Designing a minibinder for a TfoX N-terminal domain-containing protein

Our target is a TfoX N-terminal domain-containing protein from Actinomycetes: MVFDDQLAARVREALADQSGVTEKRMFGGLAWLVHGHMAVVALNGGGLMVRVARADHEMMLAEPGTATMVMRSRPLRGWITVAEQACATRSDLVTWVRRGLTYALTLPGR

Our starting binder is a helical miniprotein of 72 residues: DEGEEAMEDMLRFAWDEENHAMLIQLVKNGYKPKDLSPKQKESYEKFKEIAKKYPPEFTLLVLDFAKFLLNN

Predicted complex (target, then binder):
Amino acid sequence: MVFDDQLAARVREALADQSGVTEKRMFGGLAWLVHGHMAVVALNGGGLMVRVARADHEMMLAEPGTATMVMRSRPLRGWITVAEQACATRSDLVTWVRRGLTYALTLPGR
Amino acid sequence: DEGEEAMEDMLRFAWDEENHAMLIQLVKNGYKPKDLSPKQKESYEKFKEIAKKYPPEFTLLVLDFAKFLLNN
């Protein structure tokens, strides 16, 4: 109820072959960090939050069910929410998880 | 990379469940450090130390991000 256990299990499966993954509960969701960098969050209400390169942000918004994180009129480029229906299939979920993973792997480890 | 480092540092802080109660209380109190228990006050002091690394407006942005996570 605090987060979707089935969604978390699906994300874990998608990340099963990646080394350096840490799973951390953060208020409101469950986050996966790759070599110390947050890559994906499973949101309590369903769906994902995914980090992407800022340069790729606008391209990712062409995908169905995506939105920019916006806070007090400030769009947070590089932070994309993916609606539950947009990652409902296994293939769609794996695609989004790997996009966050790919971005996080470009960063120096922490 | 506007605020990205600030968000990373704050999210690292937030992944420690001991800090969740303090962050929830701050959000509930309009980001004011009132009605904090002694343990929450310790957590708040650590939060302030991290926040000093960044311009003050990023503290508000990071707290709004925390509020988003709590509400979703």

The site on the target combines hydrophobic side chains, including Met26, Phe27, Met71, Leu76 and Trp79, with positively charged ones, including Arg51, Arg72 and Arg110. The binder meets it mainly through helices 1 and 4. Every structure and binding outcome here is computed rather than measured. Each design modifies the running best, which at first is the starting binder.

1. With methionine in place of Glu57, the predicted effect on binding is strongly negative. Glu57, on helix 4, only grazes target Arg74, and the variant cannot be placed reliably. The negative charge may matter, but so faint a contact hardly explains the loss.

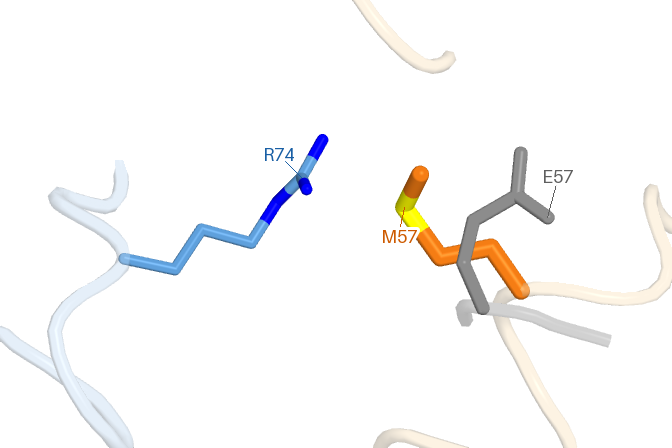
Methionine (orange) in place of Glu57 (gray), with target Arg74 in blue. These views use one predicted model apiece and draw its polar contacts as dashes; the text counts only contacts that most of the models share.

2. Checked computationally, leucine in place of Phe68 looks like a downgrade. Phe68, also on helix 4, has no stable target contact, and the variant has no dependable binding mode, so the contacts leave this unexplained.

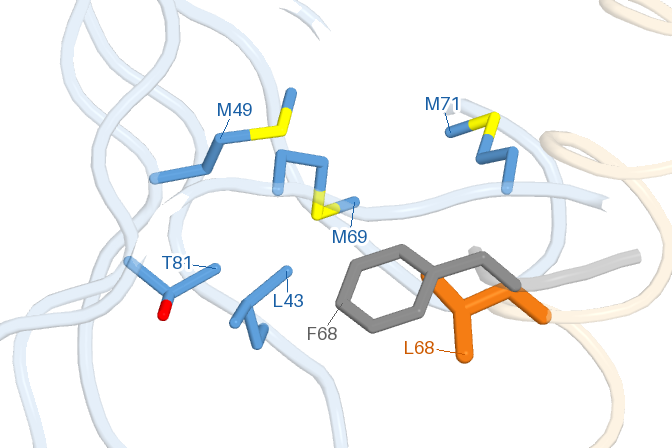
Leucine in place of Phe68, with target Leu43, Met49, Met69 and Met71.

3. With asparagine in place of Phe68 and tyrosine in place of Asn72, modelled binding seems weaker than for the running best. Neither original residue holds the target steadily, and the new complex is uncertain. Losing the ring at 68 may again be responsible, though the terminal change could contribute.

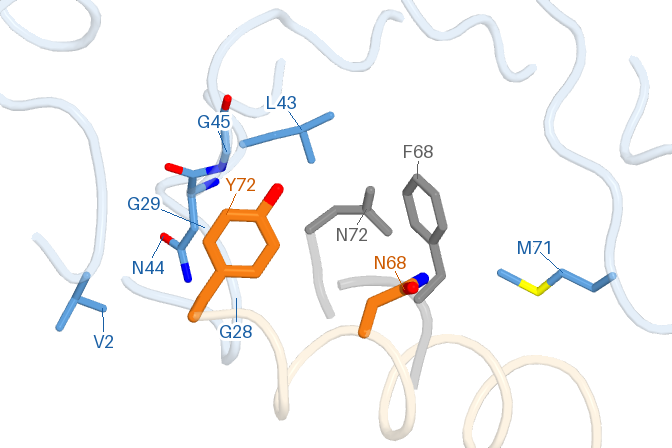
Asparagine in place of Phe68 and tyrosine in place of Asn72, overlaid on the earlier pose, with target Leu43, Asn44 and Met71.

4. The design with tyrosine in place of Met7 and tryptophan in place of Glu17 is expected to lose much of its affinity. Met7, on helix 1, rests against target Leu76, while Glu17, on helix 2, brushes target Arg25. No convincing complex emerges, perhaps because one or both rings are too bulky.

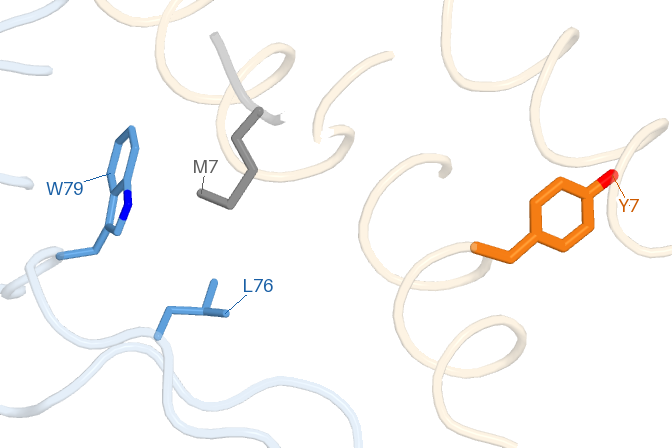
Tyrosine in place of Met7, overlaid on the earlier pose, with target Leu76 and Trp79.

5. With aspartate in place of Glu8 and glutamate in place of Trp15, predicted recognition about equals that of the running best. On helix 1, the shorter Asp8 keeps the salt bridge to target Arg51 but loses the one to Arg110, and position 15 moves from target Met26 to Lys24. Helix 2 gains contact with target Phe27, while helix 1 lets go of target Leu76 and Trp79. These shifts may cancel, and we keep the starting binder.

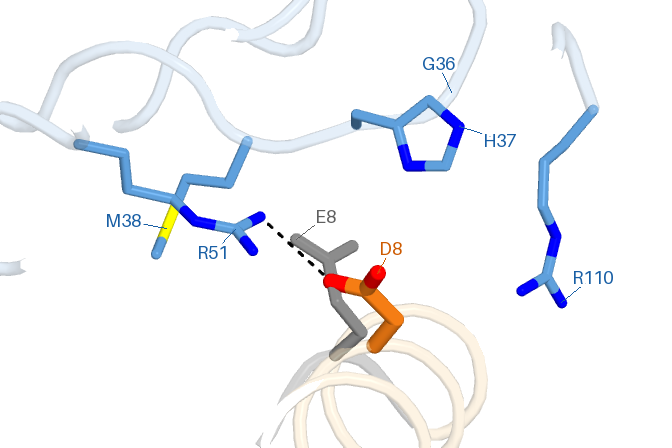
Aspartate in place of Glu8, with target Arg51 and Arg110.

6. For alanine in place of Leu23, the computed binding outlook is very poor. Leu23, on helix 2, makes no lasting target contact, yet trimming it leaves no reliable complex. It may support the binder's own fold.

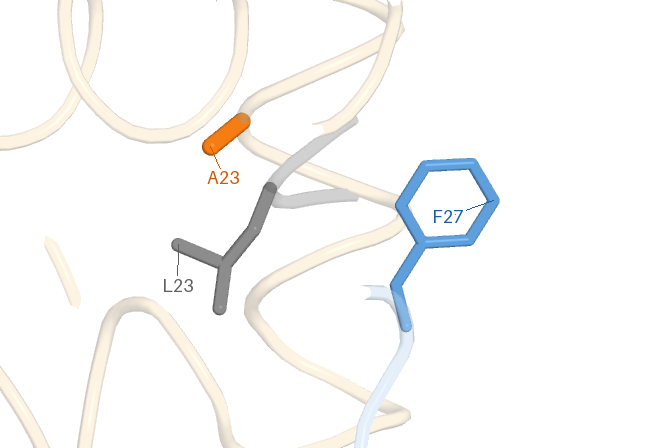
Alanine in place of Leu23, with target Phe27.

7. With glutamate in place of Asp64 and leucine in place of Phe68, the predicted effect on binding is negative. Asp64, on helix 4, forms a salt bridge with target Arg72, and the new model is too uncertain to show whether glutamate preserves it. Leu68 is unfavorable alone, so we cannot blame the longer acid.

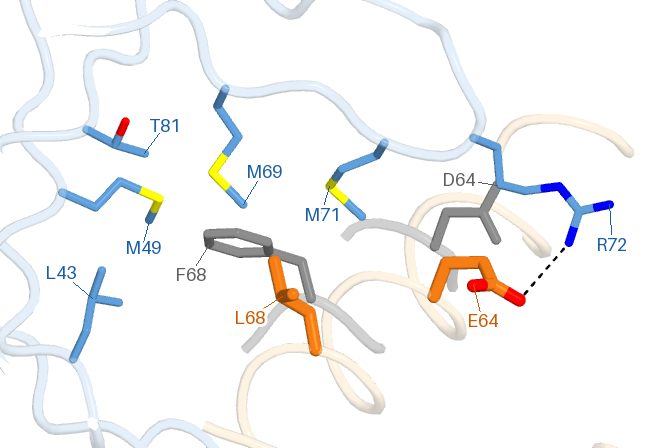
Glutamate in place of Asp64 and leucine in place of Phe68, with target Met49, Met71 and Arg72.

8. Tyrosine in place of Leu61 with aspartate in place of Asn72 looks, in silico, like a step down. Leu61, on helix 4, lies against target Arg74, whereas the terminal Asn72 has no regular partner. The variant's placement is unclear, and either change could be responsible.

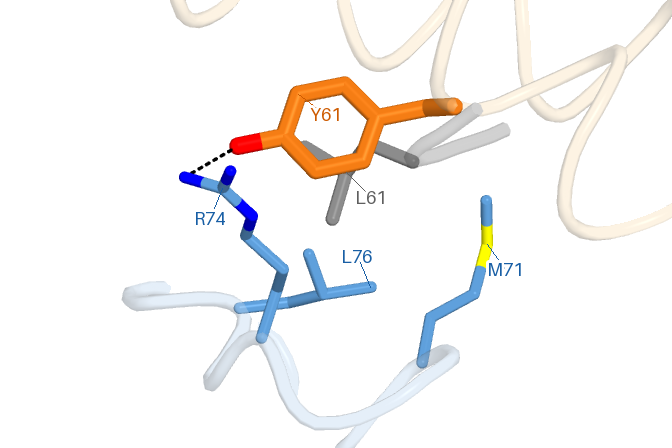
Tyrosine in place of Leu61, with target Met71, Arg74 and Leu76.

9. With arginine in place of Leu69, computed binding strength seems lower than for the running best. Leu69, on helix 4, sits against target Phe27, and the variant finds no clear seat. That hydrophobic contact probably tolerates a long, charged side chain poorly.

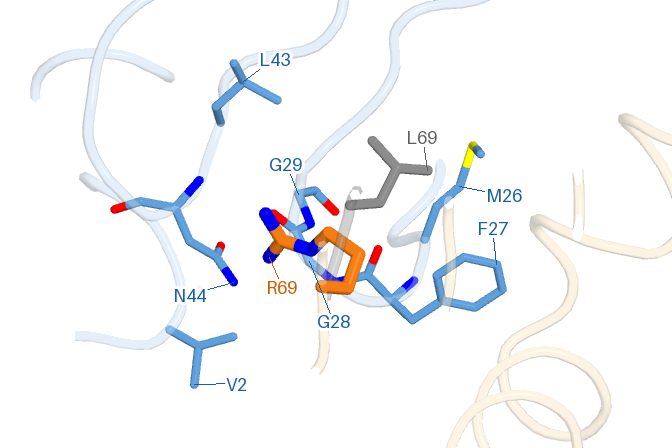
Arginine in place of Leu69, overlaid on the earlier pose, with target Met26, Phe27 and Leu43.

10. The design with aspartate in place of Glu8 and phenylalanine in place of Leu36 is predicted to lose affinity. Glu8 bridges target Arg51 and Arg110, while Leu36, in a loop, has no consistent target contact. Aspartate's shorter reach may contribute, but the new complex is uncertain and neither change is isolated.

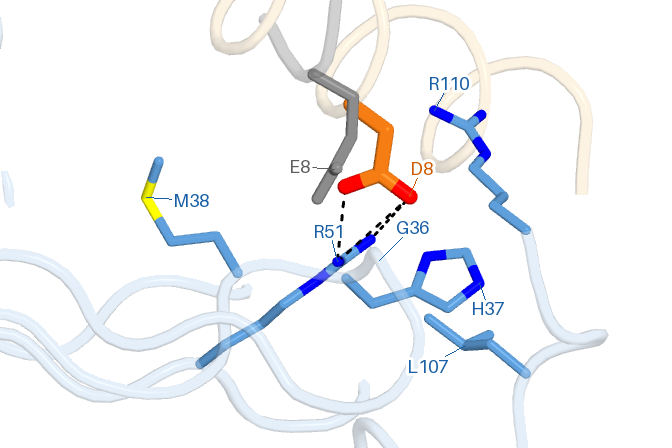
Aspartate in place of Glu8, with target His37, Arg51 and Arg110.

11. With glutamate in place of Trp15 and glutamine in place of His20, predicted recognition is greatly improved. Where Trp15 touches target Met26, Glu15 meets Lys24 and Leu33 and forms a salt bridge with Arg110. Where His20 simply leans on target Phe27, Gln20 contacts Met26 and Phe27 and hydrogen-bonds to the backbone of Arg25 and Phe27. An acid plausibly suits the basic patch, and an amide the exposed backbone. We carry both forward.

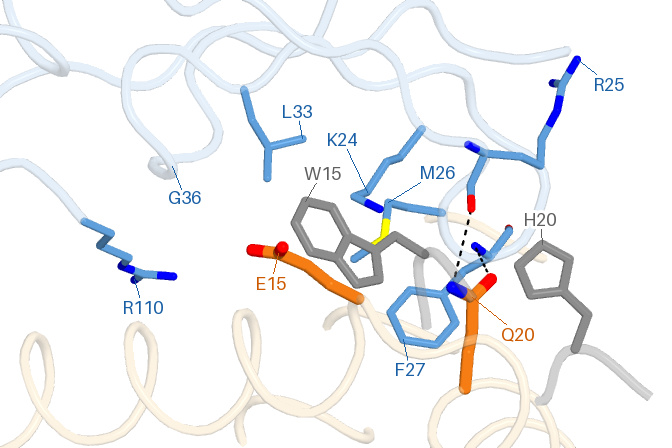
Glutamate in place of Trp15 and glutamine in place of His20, with target Lys24, Arg25, Phe27 and Arg110.

12. For tyrosine in place of Ala66, the modelled binding outlook is roughly neutral. Either side chain touches target Phe27 from helix 4. Elsewhere contacts are traded: binder Leu69 gains a backbone hydrogen bond to target Gly28, for instance, while binder Glu4 loses its bond to target Tyr103. We keep alanine.

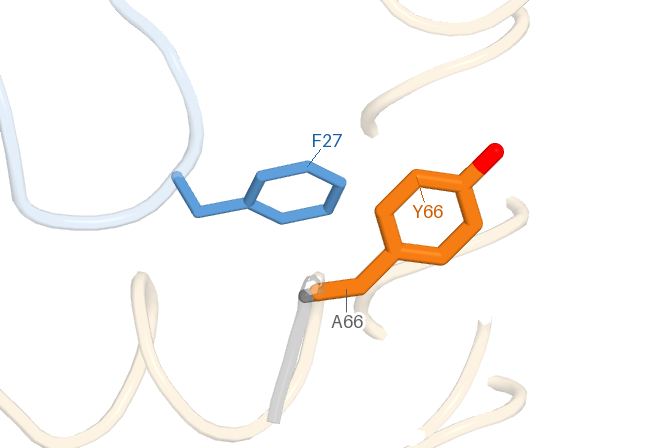
Tyrosine in place of Ala66, with target Phe27.

13. With leucine in place of Glu15 and arginine in place of Leu69, the expected effect on binding is strongly negative. No trustworthy complex forms. We remove the acid paired with target Arg110 and put a charge where leucine meets target Phe27 and Met49, and both plausibly hurt.

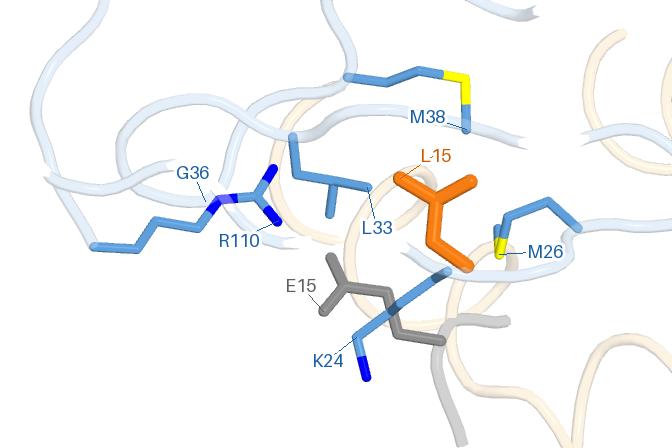
Leucine in place of Glu15, overlaid on the earlier pose, with target Lys24, Leu33 and Arg110.

14. Checked computationally, serine in place of Arg12 with glutamate in place of Gln20 looks like a major downgrade. On helix 1, Ser12 scarcely reaches target Arg110, against which Arg12 rests. Glu20 holds on to target Phe27 but loses Met26 and the backbone bond to Arg25, possibly because a carboxylate cannot donate hydrogen bonds. The binder also releases target Arg54.

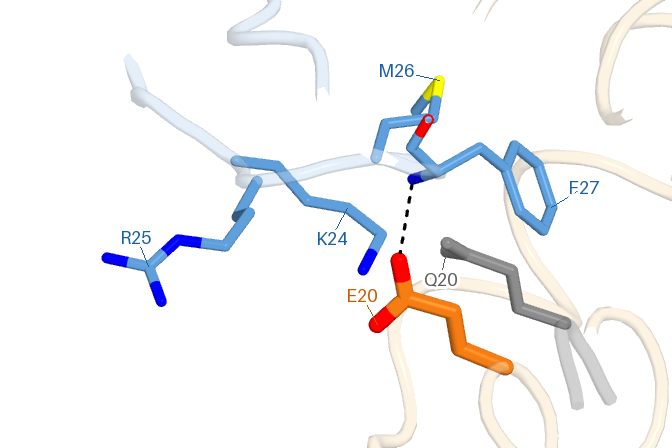
Glutamate in place of Gln20, with target Arg25, Met26 and Phe27.

15. With methionine in place of Gln20, predicted binding seems far weaker than for the running best. Methionine is similar in size but cannot make glutamine's hydrogen bonds to the target backbone, and the variant has no settled position. This single change suggests that the amide is an anchor.

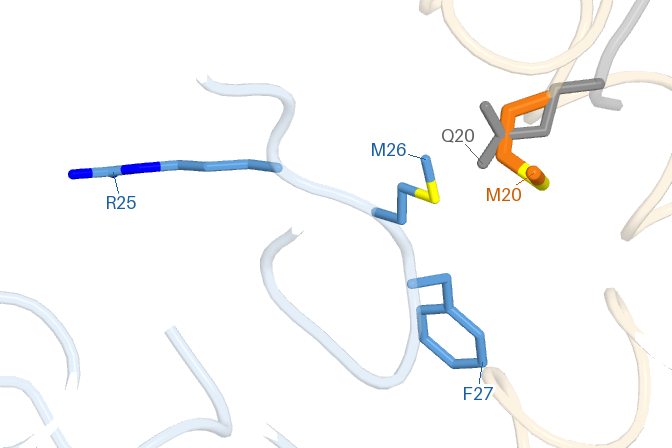
Methionine in place of Gln20, with target Arg25, Met26 and Phe27.

16. The design with glutamate in place of Gly3 is expected to gain affinity. Gly3, early in helix 1, has no steady partner, whereas Glu3 forms salt bridges with target Arg54 and Arg74. These seem to outweigh the losses, which include the contacts of binder Asp1 and Glu4 with target Arg54. Glu3 joins the running best.

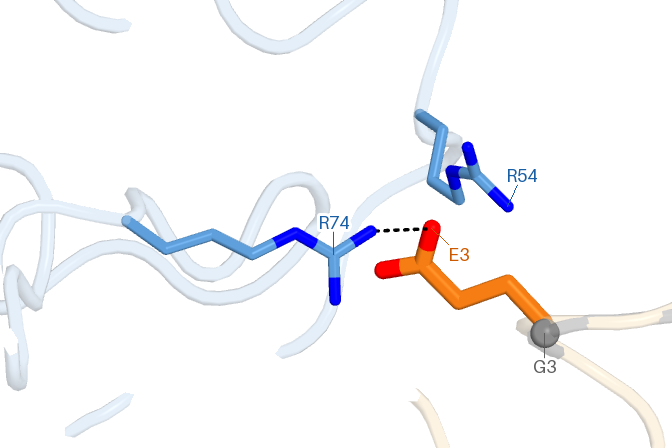
Glutamate in place of Gly3, with target Arg54 and Arg74.

17. With glutamine in place of Arg12, modelled recognition is about unchanged. Gln12 still touches target Arg110 and avoids pairing like charges, but binder Gln20 loses its bond to the target's Arg25 backbone, perhaps offsetting that relief. We do not keep the change.

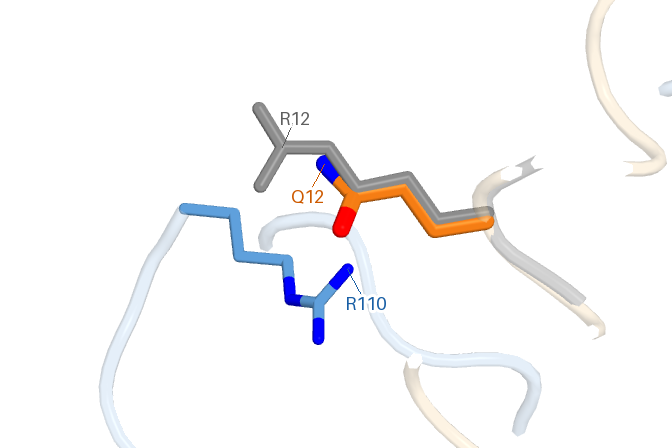
Glutamine in place of Arg12, with target Arg110.

18. For proline in place of Leu61, the predicted binding outlook is positive. Leu61 by now only skims target Arg74 and Leu76, and Pro61 skims Leu76 alone. Some packing elsewhere disappears and none is added, so the contacts do not explain the gain. We carry proline forward.

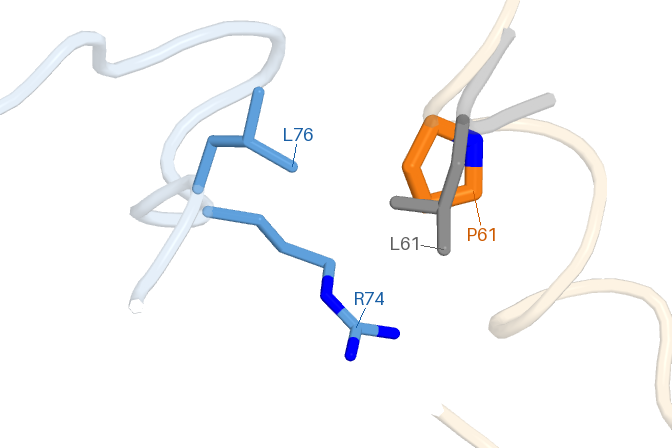
Proline in place of Leu61, with target Arg74 and Leu76.

19. With histidine in place of Arg12 and phenylalanine in place of Val62, the computed effect on binding is positive. His12, probably uncharged, stays against target Arg110. On helix 4, Phe62 reaches target Phe27, which valine does not, although binder Phe65 leaves that ring. Reduced repulsion, aromatic packing or both may help, and we keep the pair.

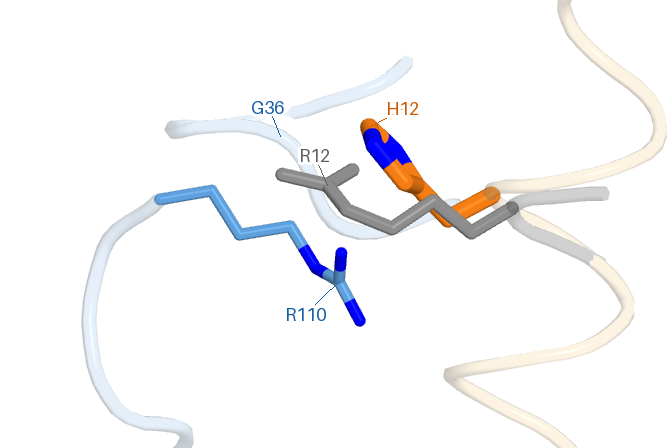
Histidine in place of Arg12, with target Gly36 and Arg110.

The best design overall carries Glu3, His12, Glu15, Gln20, Pro61 and Phe62, and is predicted to bind far better than the start, with a confidently modelled interface: DEEEEAMEDMLHFAEDEENQAMLIQLVKNGYKPKDLSPKQKESYEKFKEIAKKYPPEFTLPFLDFAKFLLNN

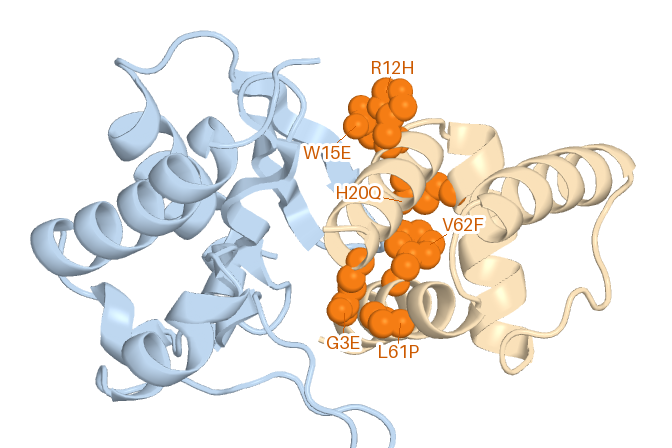
The whole final complex, with the target pale blue, the binder pale orange and side chains that differ from the start as orange spheres.

So what does this target want? The predictions favor acids facing its basic residues: binder Glu3 at target Arg54, Glu4 and Glu8 at target Arg51, Glu15 beside target Lys24, and Asp64 at target Arg72. They favor an amide at binder position 20, bonded to the target backbone. They also favor surrounding target Phe27 with hydrophobic binder residues, including Leu23, Ile24, Phe62, Leu69 and Leu70, while binder Phe65 and Phe68 cover the methionine-rich surface.

In the binder, the predictions argue against replacing Gln20, putting arginine at 69, trimming Leu23, removing the ring at 68 or exchanging Glu57 for methionine. Those last three residues make little or no target contact at the start, so a position that looks idle is not necessarily free to change.